# A nanobody on an SCP2 domain: reading the interface one substitution at a time

Our target was an SCP2 domain-containing protein from Thermomonosporaceae, possibly just one domain of it; SCP2 domains are best known for binding lipids. The binder was a nanobody, numbered sequentially along the chain. Every structure and every binding outcome here was a computer prediction, and nothing was measured at the bench.

Target sequence: MSDALNALLDQIGTPKQLRELLAIEGVDDAFLEGFLQQAGAAPALDRIFGVMAERFSPERAGGRSGVVQWVVRMPDGDLPYRFAYGPHGATAERGTARRADVRLTVTAPVLVRLCAGRLNVVRALRERTLRFRGNPLVAARLPRWFDY

Starting nanobody: EVQLLESGGGLVQAGDSLRLSCAASGRTFRIAAMGWFRQAPGKEREFVAAIGWFTGSTYYADSVKGRFTISRDNAKNTVYLQMNSLKPEDTAIYYCAASRPGFLGDLSDPSSYDYWGQGTQVTVSS

Structure prediction before any mutation:
């Protein structure tokens, strides 16, 4: 990887910066999956979900509370993340919730595109790279709770 | 909140080696890069080395290139500075620093770093 690309990959912290990454020629699903695996899936996903929790807007969620169970599929195995949200903000941590309003199973490239606001959701559902179980209203509303 | 704790400093003779460690704790998902800076008495704080958290890309000041090696252990949230062929000019307080994501800055610039350790003294006698 070039020095400029490495610097971007280490320092990305916003959806806009993530969209800039996705616009680079050669940054496809295979690239994203390979990078996350090389960087270490757990540390990289901890970053993604930590930023997701920090960027959650209780106002956009209308003060709603709930739990979203994420399962991120990686070549080395799946990693679960519990995303709990409410009027006071959100938290994300590794693990499986006892109860969740929706369970989202995604591949890592789908997760990255979702966080960037650049996912073709219909295609991802058709290809089974995004799956959900539970409350479809929560699943449909979730992307609206963030700035892109 | 990220907390950084340096260790491994001490008094050594010229030509000796030392290994500094910096353990990060707290909200470590906020770490984009980690670096080492040093400050000798009466001098400004100076860049030593930095490492990108995910890519492992390394950056060195010219004065230490070839003698110092920065490395990381992501499982332990720890960065190391292996200092070989130490000289009296390397005598300083060594500070560990961490940058957060979202600022696409020069890692040799102290203003790029949001979190700082308390420092550890390295003294190299002739």

In the starting model, all three binder loops touched the target. In CDR1, Arg30 formed a salt bridge with the target's Glu54, while the backbones of Phe29 and Ile31 hydrogen-bonded to its Arg47. In CDR2, Phe54 sat among the target's Asp10, Phe35, Ala39, Pro43, Ala44 and Arg47, and Thr55 and Ser57 reached Asp10 and Asn6. In CDR3, Gly102 and Gly105 made backbone hydrogen bonds around the target's Gln11, and Leu104 lay against Leu8, Gln11 and Gln17. Each candidate changed the parent sequence, meaning the best design so far.

## P101A

The first candidate carried P101A in CDR3, a substitution that appeared beneficial to binding in the model, so it became the parent sequence. Pro101 had rested against the target's Arg47, and Ala101 did the same with a smaller side chain. The contacts were too alike to explain the gain; alanine's less rigid backbone may have helped the loop settle.

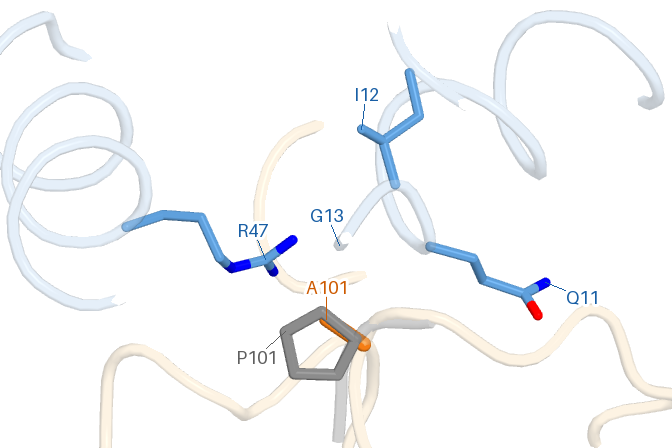
P101A beside the target's Gln11, Ile12, Gly13 and Arg47, with the old side chain in gray, the new one in orange and the target's residues in blue. Dashes in these pictures mark polar contacts in a single prediction; some don't hold up in repeat predictions, and the text doesn't count them.

## F54E/F103D

Computed for F54E/F103D: far weaker binding to the target. The parent sequence stayed. Phe54 had filled a largely greasy patch around the target's Phe35, Pro43 and Ala44, whereas Phe103 only grazed Gln11 and Gln17. With both replaced by acids, the model found no reliable placement. A charge in that greasy patch was probably costly, though the pair was not separated.

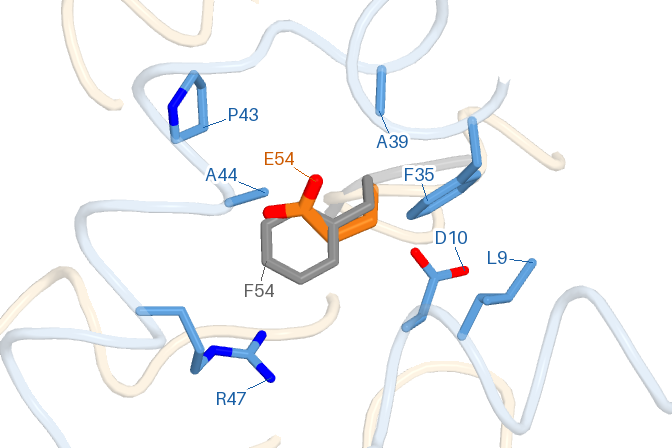
F54E laid onto the earlier design's pose, near the target's Leu9, Asp10, Phe35, Ala39, Pro43, Ala44 and Arg47.

## G102I

Per the model, G102I probably lowered affinity for the target by a large margin, and the parent sequence was kept. Gly102 had exchanged backbone hydrogen bonds with the target's Gln11 and made another to Gln17. The isoleucine version lost any trustworthy pose. Our inference was that a bulky side chain left too little room for that close backbone contact.

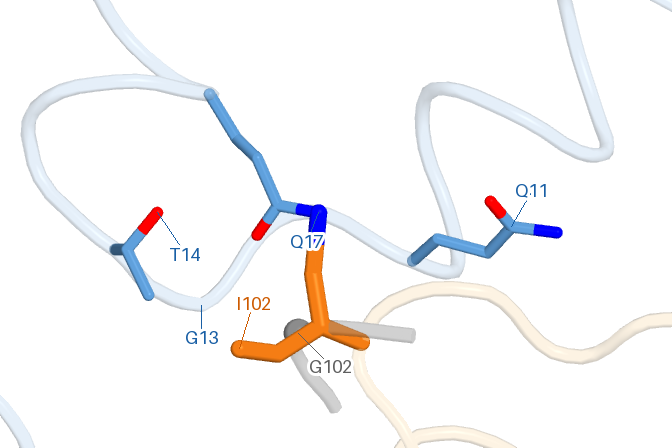
G102I near the target's Gln11, Gly13, Thr14 and Gln17.

## G105L

Further along CDR3, G105L appeared strongly detrimental to binding in the model, and the parent sequence stood. Gly105 had used its backbone to hydrogen-bond with the target's Gln11. Once leucine took its place, the predicted complex was no longer dependable. Added bulk was again the likeliest problem, this time as a single substitution.

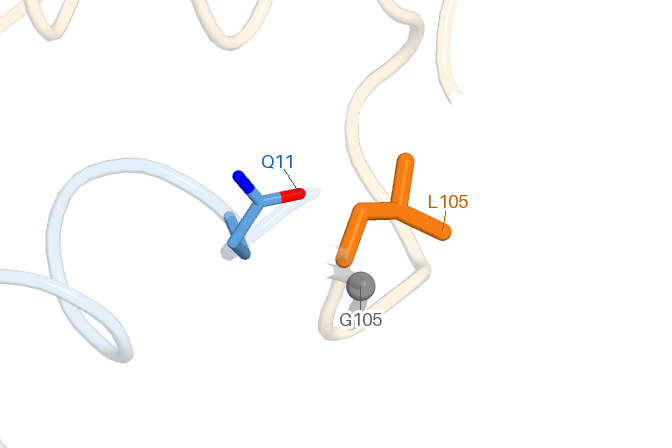
G105L beside the target's Gln11.

## R30K

Computed for R30K: essentially unaltered binding to the target. The parent sequence did not change. Arg30 in CDR1 had paired with the target's Glu54 through a salt bridge, and Lys30 kept that pairing. Both side chains are long and positively charged, which probably accounts for the similar result.

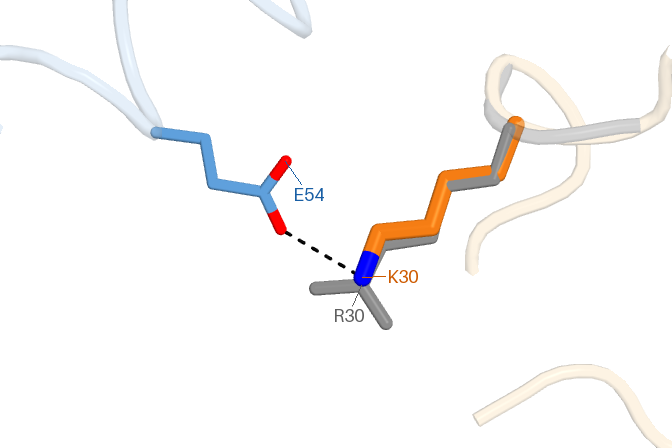
R30K facing the target's Glu54.

## F103H/L104T

Per the model, F103H/L104T probably did not alter affinity for the target much, so the parent sequence carried on. His103 still brushed Gln11, as Phe103 had. Leu104 had lain firmly against the target's Leu8 and Gln11; the smaller, more polar Thr104 made only light contact with Gln11 and Gln17. The backbone hydrogen bond from Gly105 to Gln11 also vanished. Why these losses cost so little was not evident from the contacts.

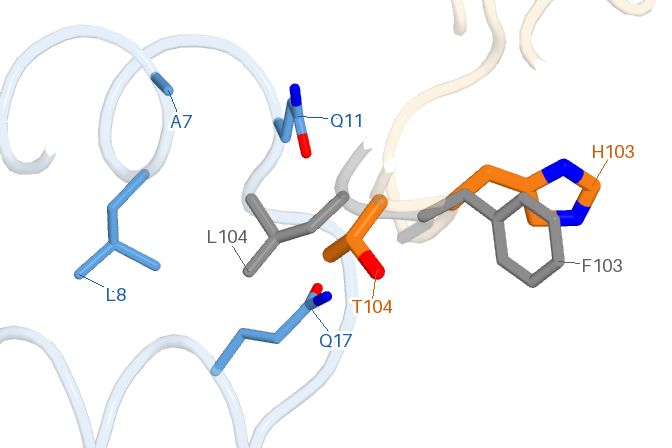
L104T and F103H near the target's Ala7, Leu8, Gln11 and Gln17.

## F54A/G105R

F54A/G105R appeared strongly detrimental to binding in the model, leaving the parent sequence in place. Alanine removed the aromatic ring that had covered the target's Phe35, Pro43 and Ala44, while arginine put a long, charged side chain where Gly105 had met Gln11. The model could not position this candidate with any assurance. Lost greasy contact and added bulk were both plausible causes, and this candidate could not apportion the blame.

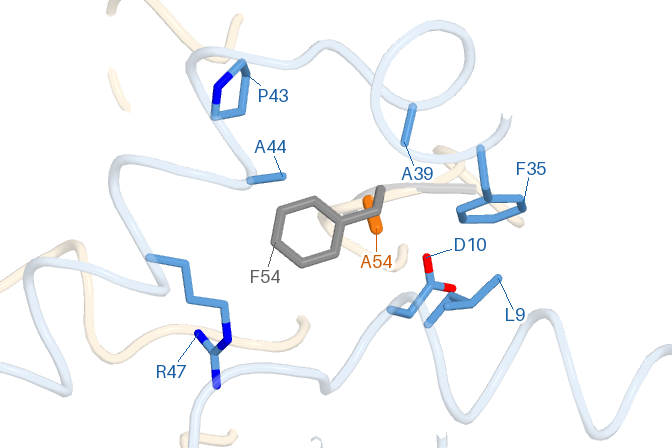
F54A near the target's Leu9, Asp10, Phe35, Ala39, Pro43, Ala44 and Arg47.

## F29S/R30W

Computed for F29S/R30W: tighter binding to the target. This pair entered the parent sequence. Ser29 kept the backbone hydrogen bond to the target's Arg47 but gave up Phe29's contact with Gly50 and Glu54, touching Asp46 instead. Trp30 traded the salt bridge to Glu54 for broad contact with Gly13, Arg47, Gly50, Val51 and Glu54. Meanwhile, the binder's Arg100 picked up a salt bridge with Glu54, and Ala101 now met Gln11. The large aromatic surface of tryptophan probably contributed, but the two substitutions were never tested apart.

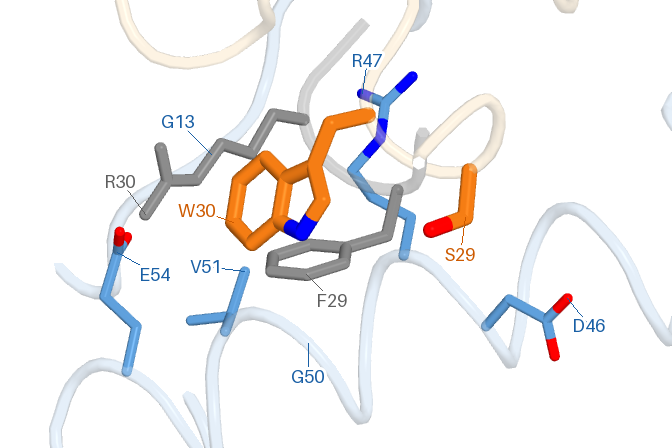
F29S and R30W near the target's Gly13, Asp46, Arg47, Gly50, Val51 and Glu54.

## W53V/D114N

Per the model, W53V/D114N probably boosted affinity for the target, and both substitutions were carried forward. Yet the contacts hardly moved. Residue 53 in CDR2 hydrogen-bonded to the target's Asp10 through its backbone, before and after, and residue 114 in CDR3 had no steady contact in either version. The interface therefore did not explain the gain, nor could we say which substitution supplied it.

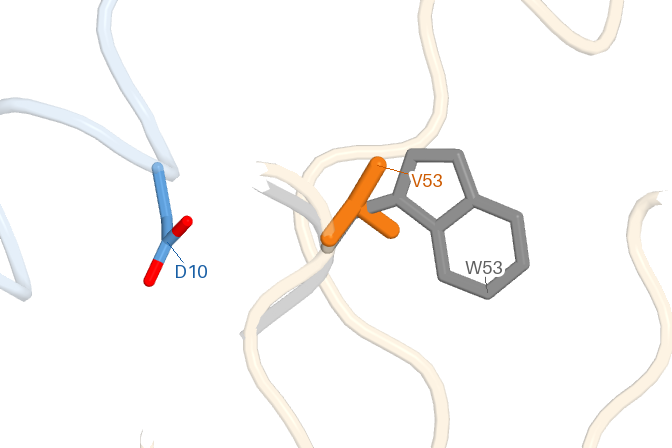
W53V beside the target's Asp10.

## F54E/F103T

F54E/F103T appeared strongly detrimental to binding in the model, and the parent sequence held. Glutamate had returned to position 54, this time beside a small polar threonine at 103. The modelled complex again lost its definition. A charged side chain among the target's Phe35, Ala39, Pro43 and Ala44 remained the simplest suspect, since F54E was common to both failed pairs, but it had still not been tested alone.

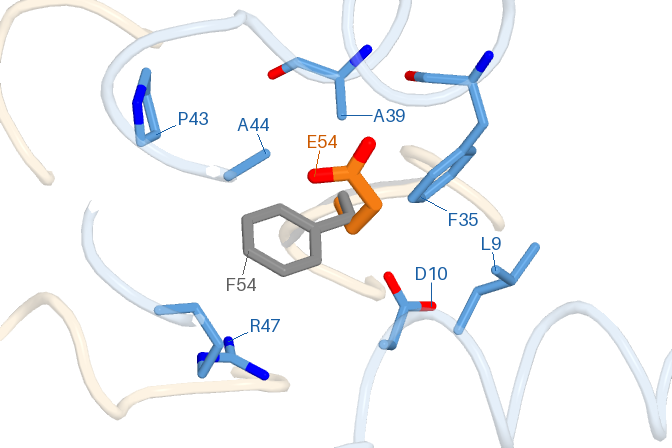
F54E laid onto the earlier design's pose, near the target's Leu9, Asp10, Phe35, Ala39, Pro43, Ala44 and Arg47.

## S29G/R100S

Computed for S29G/R100S: far weaker binding to the target. The parent sequence was retained. Ser29 had held the target's Arg47 through its backbone, and Arg100 had bridged to Glu54. Serine carries no charge, so R100S removed any chance of that salt bridge; glycine may also have loosened CDR1. No credible pose emerged, and the two effects could not be told apart.

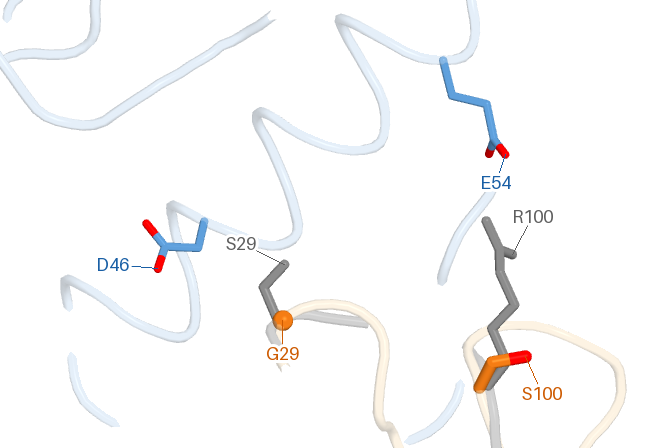
S29G and R100S laid onto the earlier design's pose, near the target's Asp46 and Glu54.

## G52R/G102S

Per the model, G52R/G102S probably lowered affinity for the target severely, so the parent sequence remained. Gly52 in CDR2 had only skimmed the target's Asp10, while Gly102 supplied backbone hydrogen bonds to Gln11 and Gln17. Arginine's charge might have been expected to suit Asp10, yet the predicted placement fell apart. Extra bulk at either glycine could have been responsible.

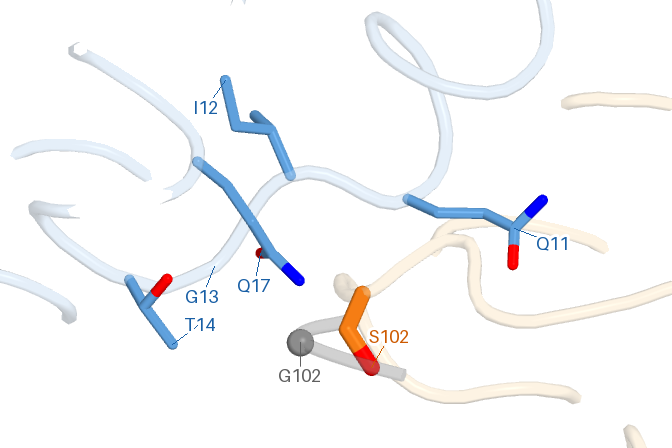
G102S laid onto the earlier design's pose, near the target's Gln11, Ile12, Gly13, Thr14 and Gln17.

## A32D/L104I

A32D/L104I appeared strongly detrimental to binding in the model, and the parent sequence went on unchanged. Ala32 in CDR1 had nestled against the target's Gln11, and Leu104 had covered Leu8 and Gln11. Isoleucine is as greasy as leucine but shaped differently; aspartate brings a charge to a spot that held a small nonpolar side chain. The latter looked the more drastic change, though with the pose lost, neither could be singled out.

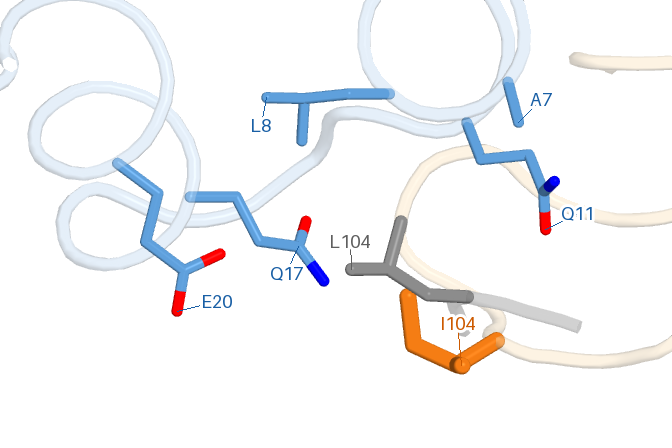
L104I laid onto the earlier design's pose, near the target's Ala7, Leu8, Gln11, Gln17 and Glu20.

## G52H/L104G

Computed for G52H/L104G: far weaker binding to the target. The parent sequence stayed as it was. Histidine added a ring at position 52, near the target's Asp10, while glycine stripped away the side chain that had covered Leu8 and Gln11. The model offered no convincing arrangement. Crowding at 52 and lost greasy contact at 104 were both possible reasons.

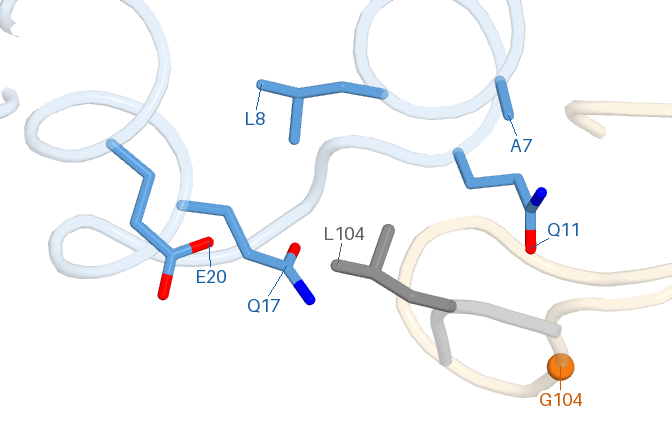
L104G laid onto the earlier design's pose, near the target's Ala7, Leu8, Gln11, Gln17 and Glu20.

## T55N/A101D

Per the model, T55N/A101D probably lowered affinity for the target by a wide margin, and the parent sequence was kept. Thr55 in CDR2 had touched Asn6, Leu9 and Asp10, with hydrogen bonds to Asp10 from both its backbone and its side chain. Ala101 had rested on Arg47. Asparagine is polar too, but bulkier, and aspartate added a negative charge at 101. The complex could not be modelled reliably, and the cause stayed shared.

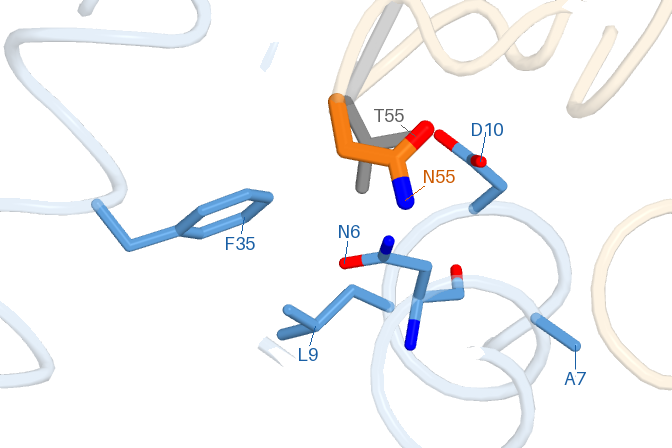
T55N laid onto the earlier design's pose, near the target's Asn6, Ala7, Leu9, Asp10 and Phe35.

## F54W

F54W, on its own, appeared detrimental to binding in the model, though less drastically than the other substitutions at this position, and the parent sequence survived. Trp54 kept the backbone hydrogen bond to the target's Asp10 and most of Phe54's contacts, but lost Pro43. In CDR1, Ser29's hydrogen bond to Arg47 and Trp30's contact with the same residue disappeared. The larger ring system probably fitted less well and disturbed its neighbours.

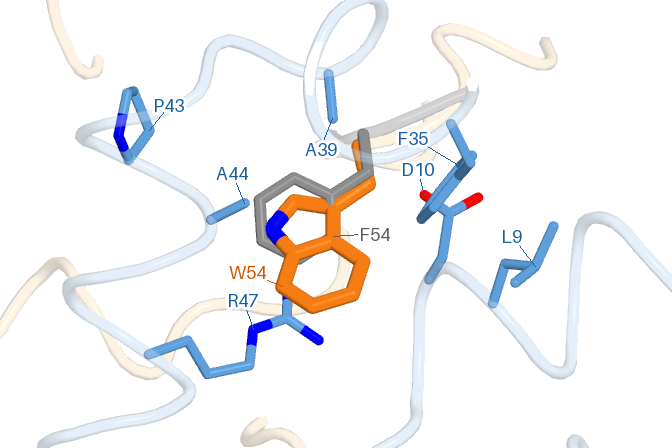
F54W near the target's Leu9, Asp10, Phe35, Ala39, Pro43, Ala44 and Arg47.

## I31D

Computed for I31D: far weaker binding to the target. The parent sequence was untouched. Ile31 in CDR1 had hydrogen-bonded to the target's Arg47 through its backbone, a contact that does not by itself demand isoleucine. Even so, the aspartate version had no dependable pose. Swapping a greasy side chain for a charged one was the probable cause.

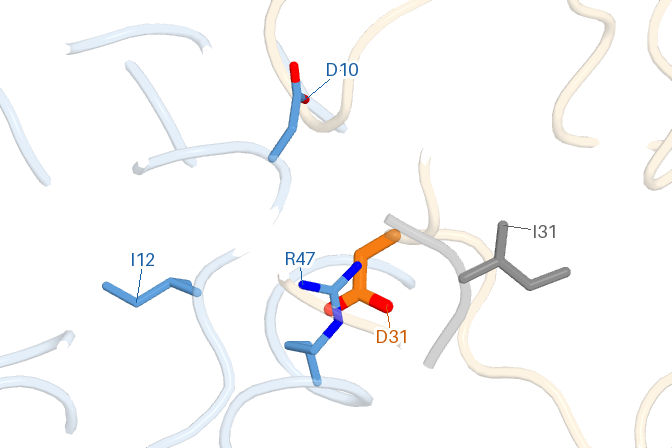
I31D laid onto the earlier design's pose, near the target's Asp10, Ile12 and Arg47.

## S29N/A101E

Per the model, S29N/A101E probably lowered affinity for the target greatly, and the parent sequence stood. Ser29 had offered its backbone to Arg47, and Ala101 had lain against that same target residue. Glutamate's negative charge might have been expected to attract Arg47, but no stable picture of the complex resulted. Larger side chains at both positions may have crowded the interface; which mattered more was unresolved.

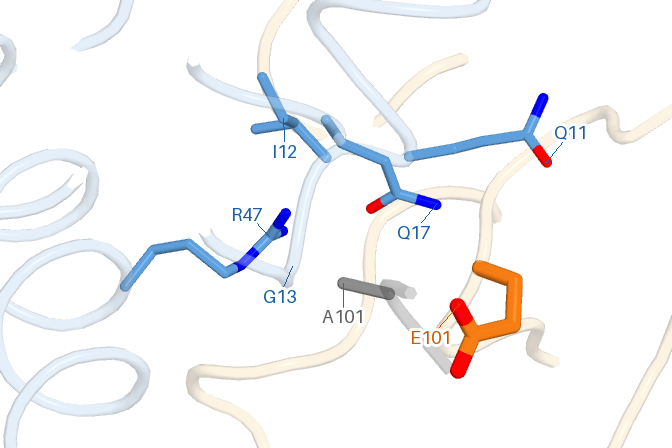
A101E laid onto the earlier design's pose, near the target's Gln11, Ile12, Gly13, Gln17 and Arg47.

## The final design

The overall best was therefore the parent sequence set by W53V/D114N, which also carried P101A and F29S/R30W. It was predicted to bind far better than the starting design, with a confidently modelled interface.

Final nanobody: EVQLLESGGGLVQAGDSLRLSCAASGRTSWIAAMGWFRQAPGKEREFVAAIGVFTGSTYYADSVKGRFTISRDNAKNTVYLQMNSLKPEDTAIYYCAASRAGFLGDLSDPSSYNYWGQGTQVTVSS

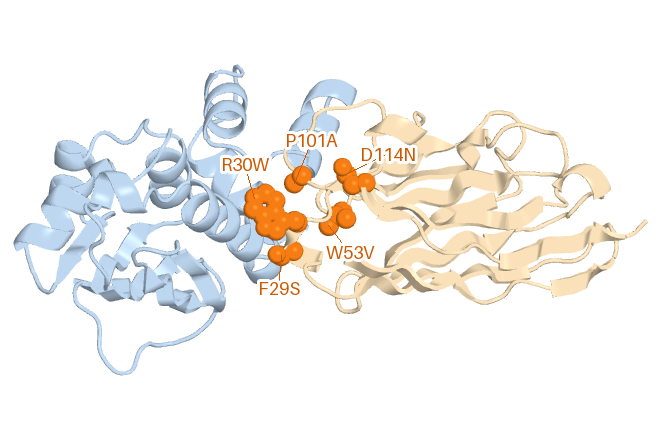
The whole final complex, with the target in pale blue, the binder in pale orange and the side chains that differ from the start as orange spheres.

## What this target wanted from a binder

The predictions favored a phenylalanine at position 54, set among the target's Asp10, Phe35, Ala39, Pro43, Ala44 and Arg47. Tryptophan alone was worse there, and every candidate with glutamate or alanine failed badly, though always alongside a second substitution.

In CDR3, they favored keeping glycine at 102 and 105, where backbones met the target's Gln11. Isoleucine at 102 and leucine at 105 each failed alone, so bulk is best avoided. A small alanine suited 101; aspartate and glutamate appeared only in failed pairs, leaving their own effect uncertain. Leucine at 104 was a sensible default, but not an absolute need, since threonine was tolerated beside His103.

In CDR1, isoleucine at 31 was worth keeping, and aspartate there worth avoiding. Tryptophan at 30 looked favorable together with Ser29, while arginine and lysine were interchangeable in the earlier parent sequence. With Trp30 in place, Arg100 faced the target's Glu54, and a positive charge there made chemical sense, although its loss was tested only in a pair.

Thr55 is also best left alone, given its several contacts with Asp10, Asn6 and Leu9, but the evidence came from one paired candidate. The benefit of W53V/D114N remained unexplained, and is better treated as a result to test than as a rule.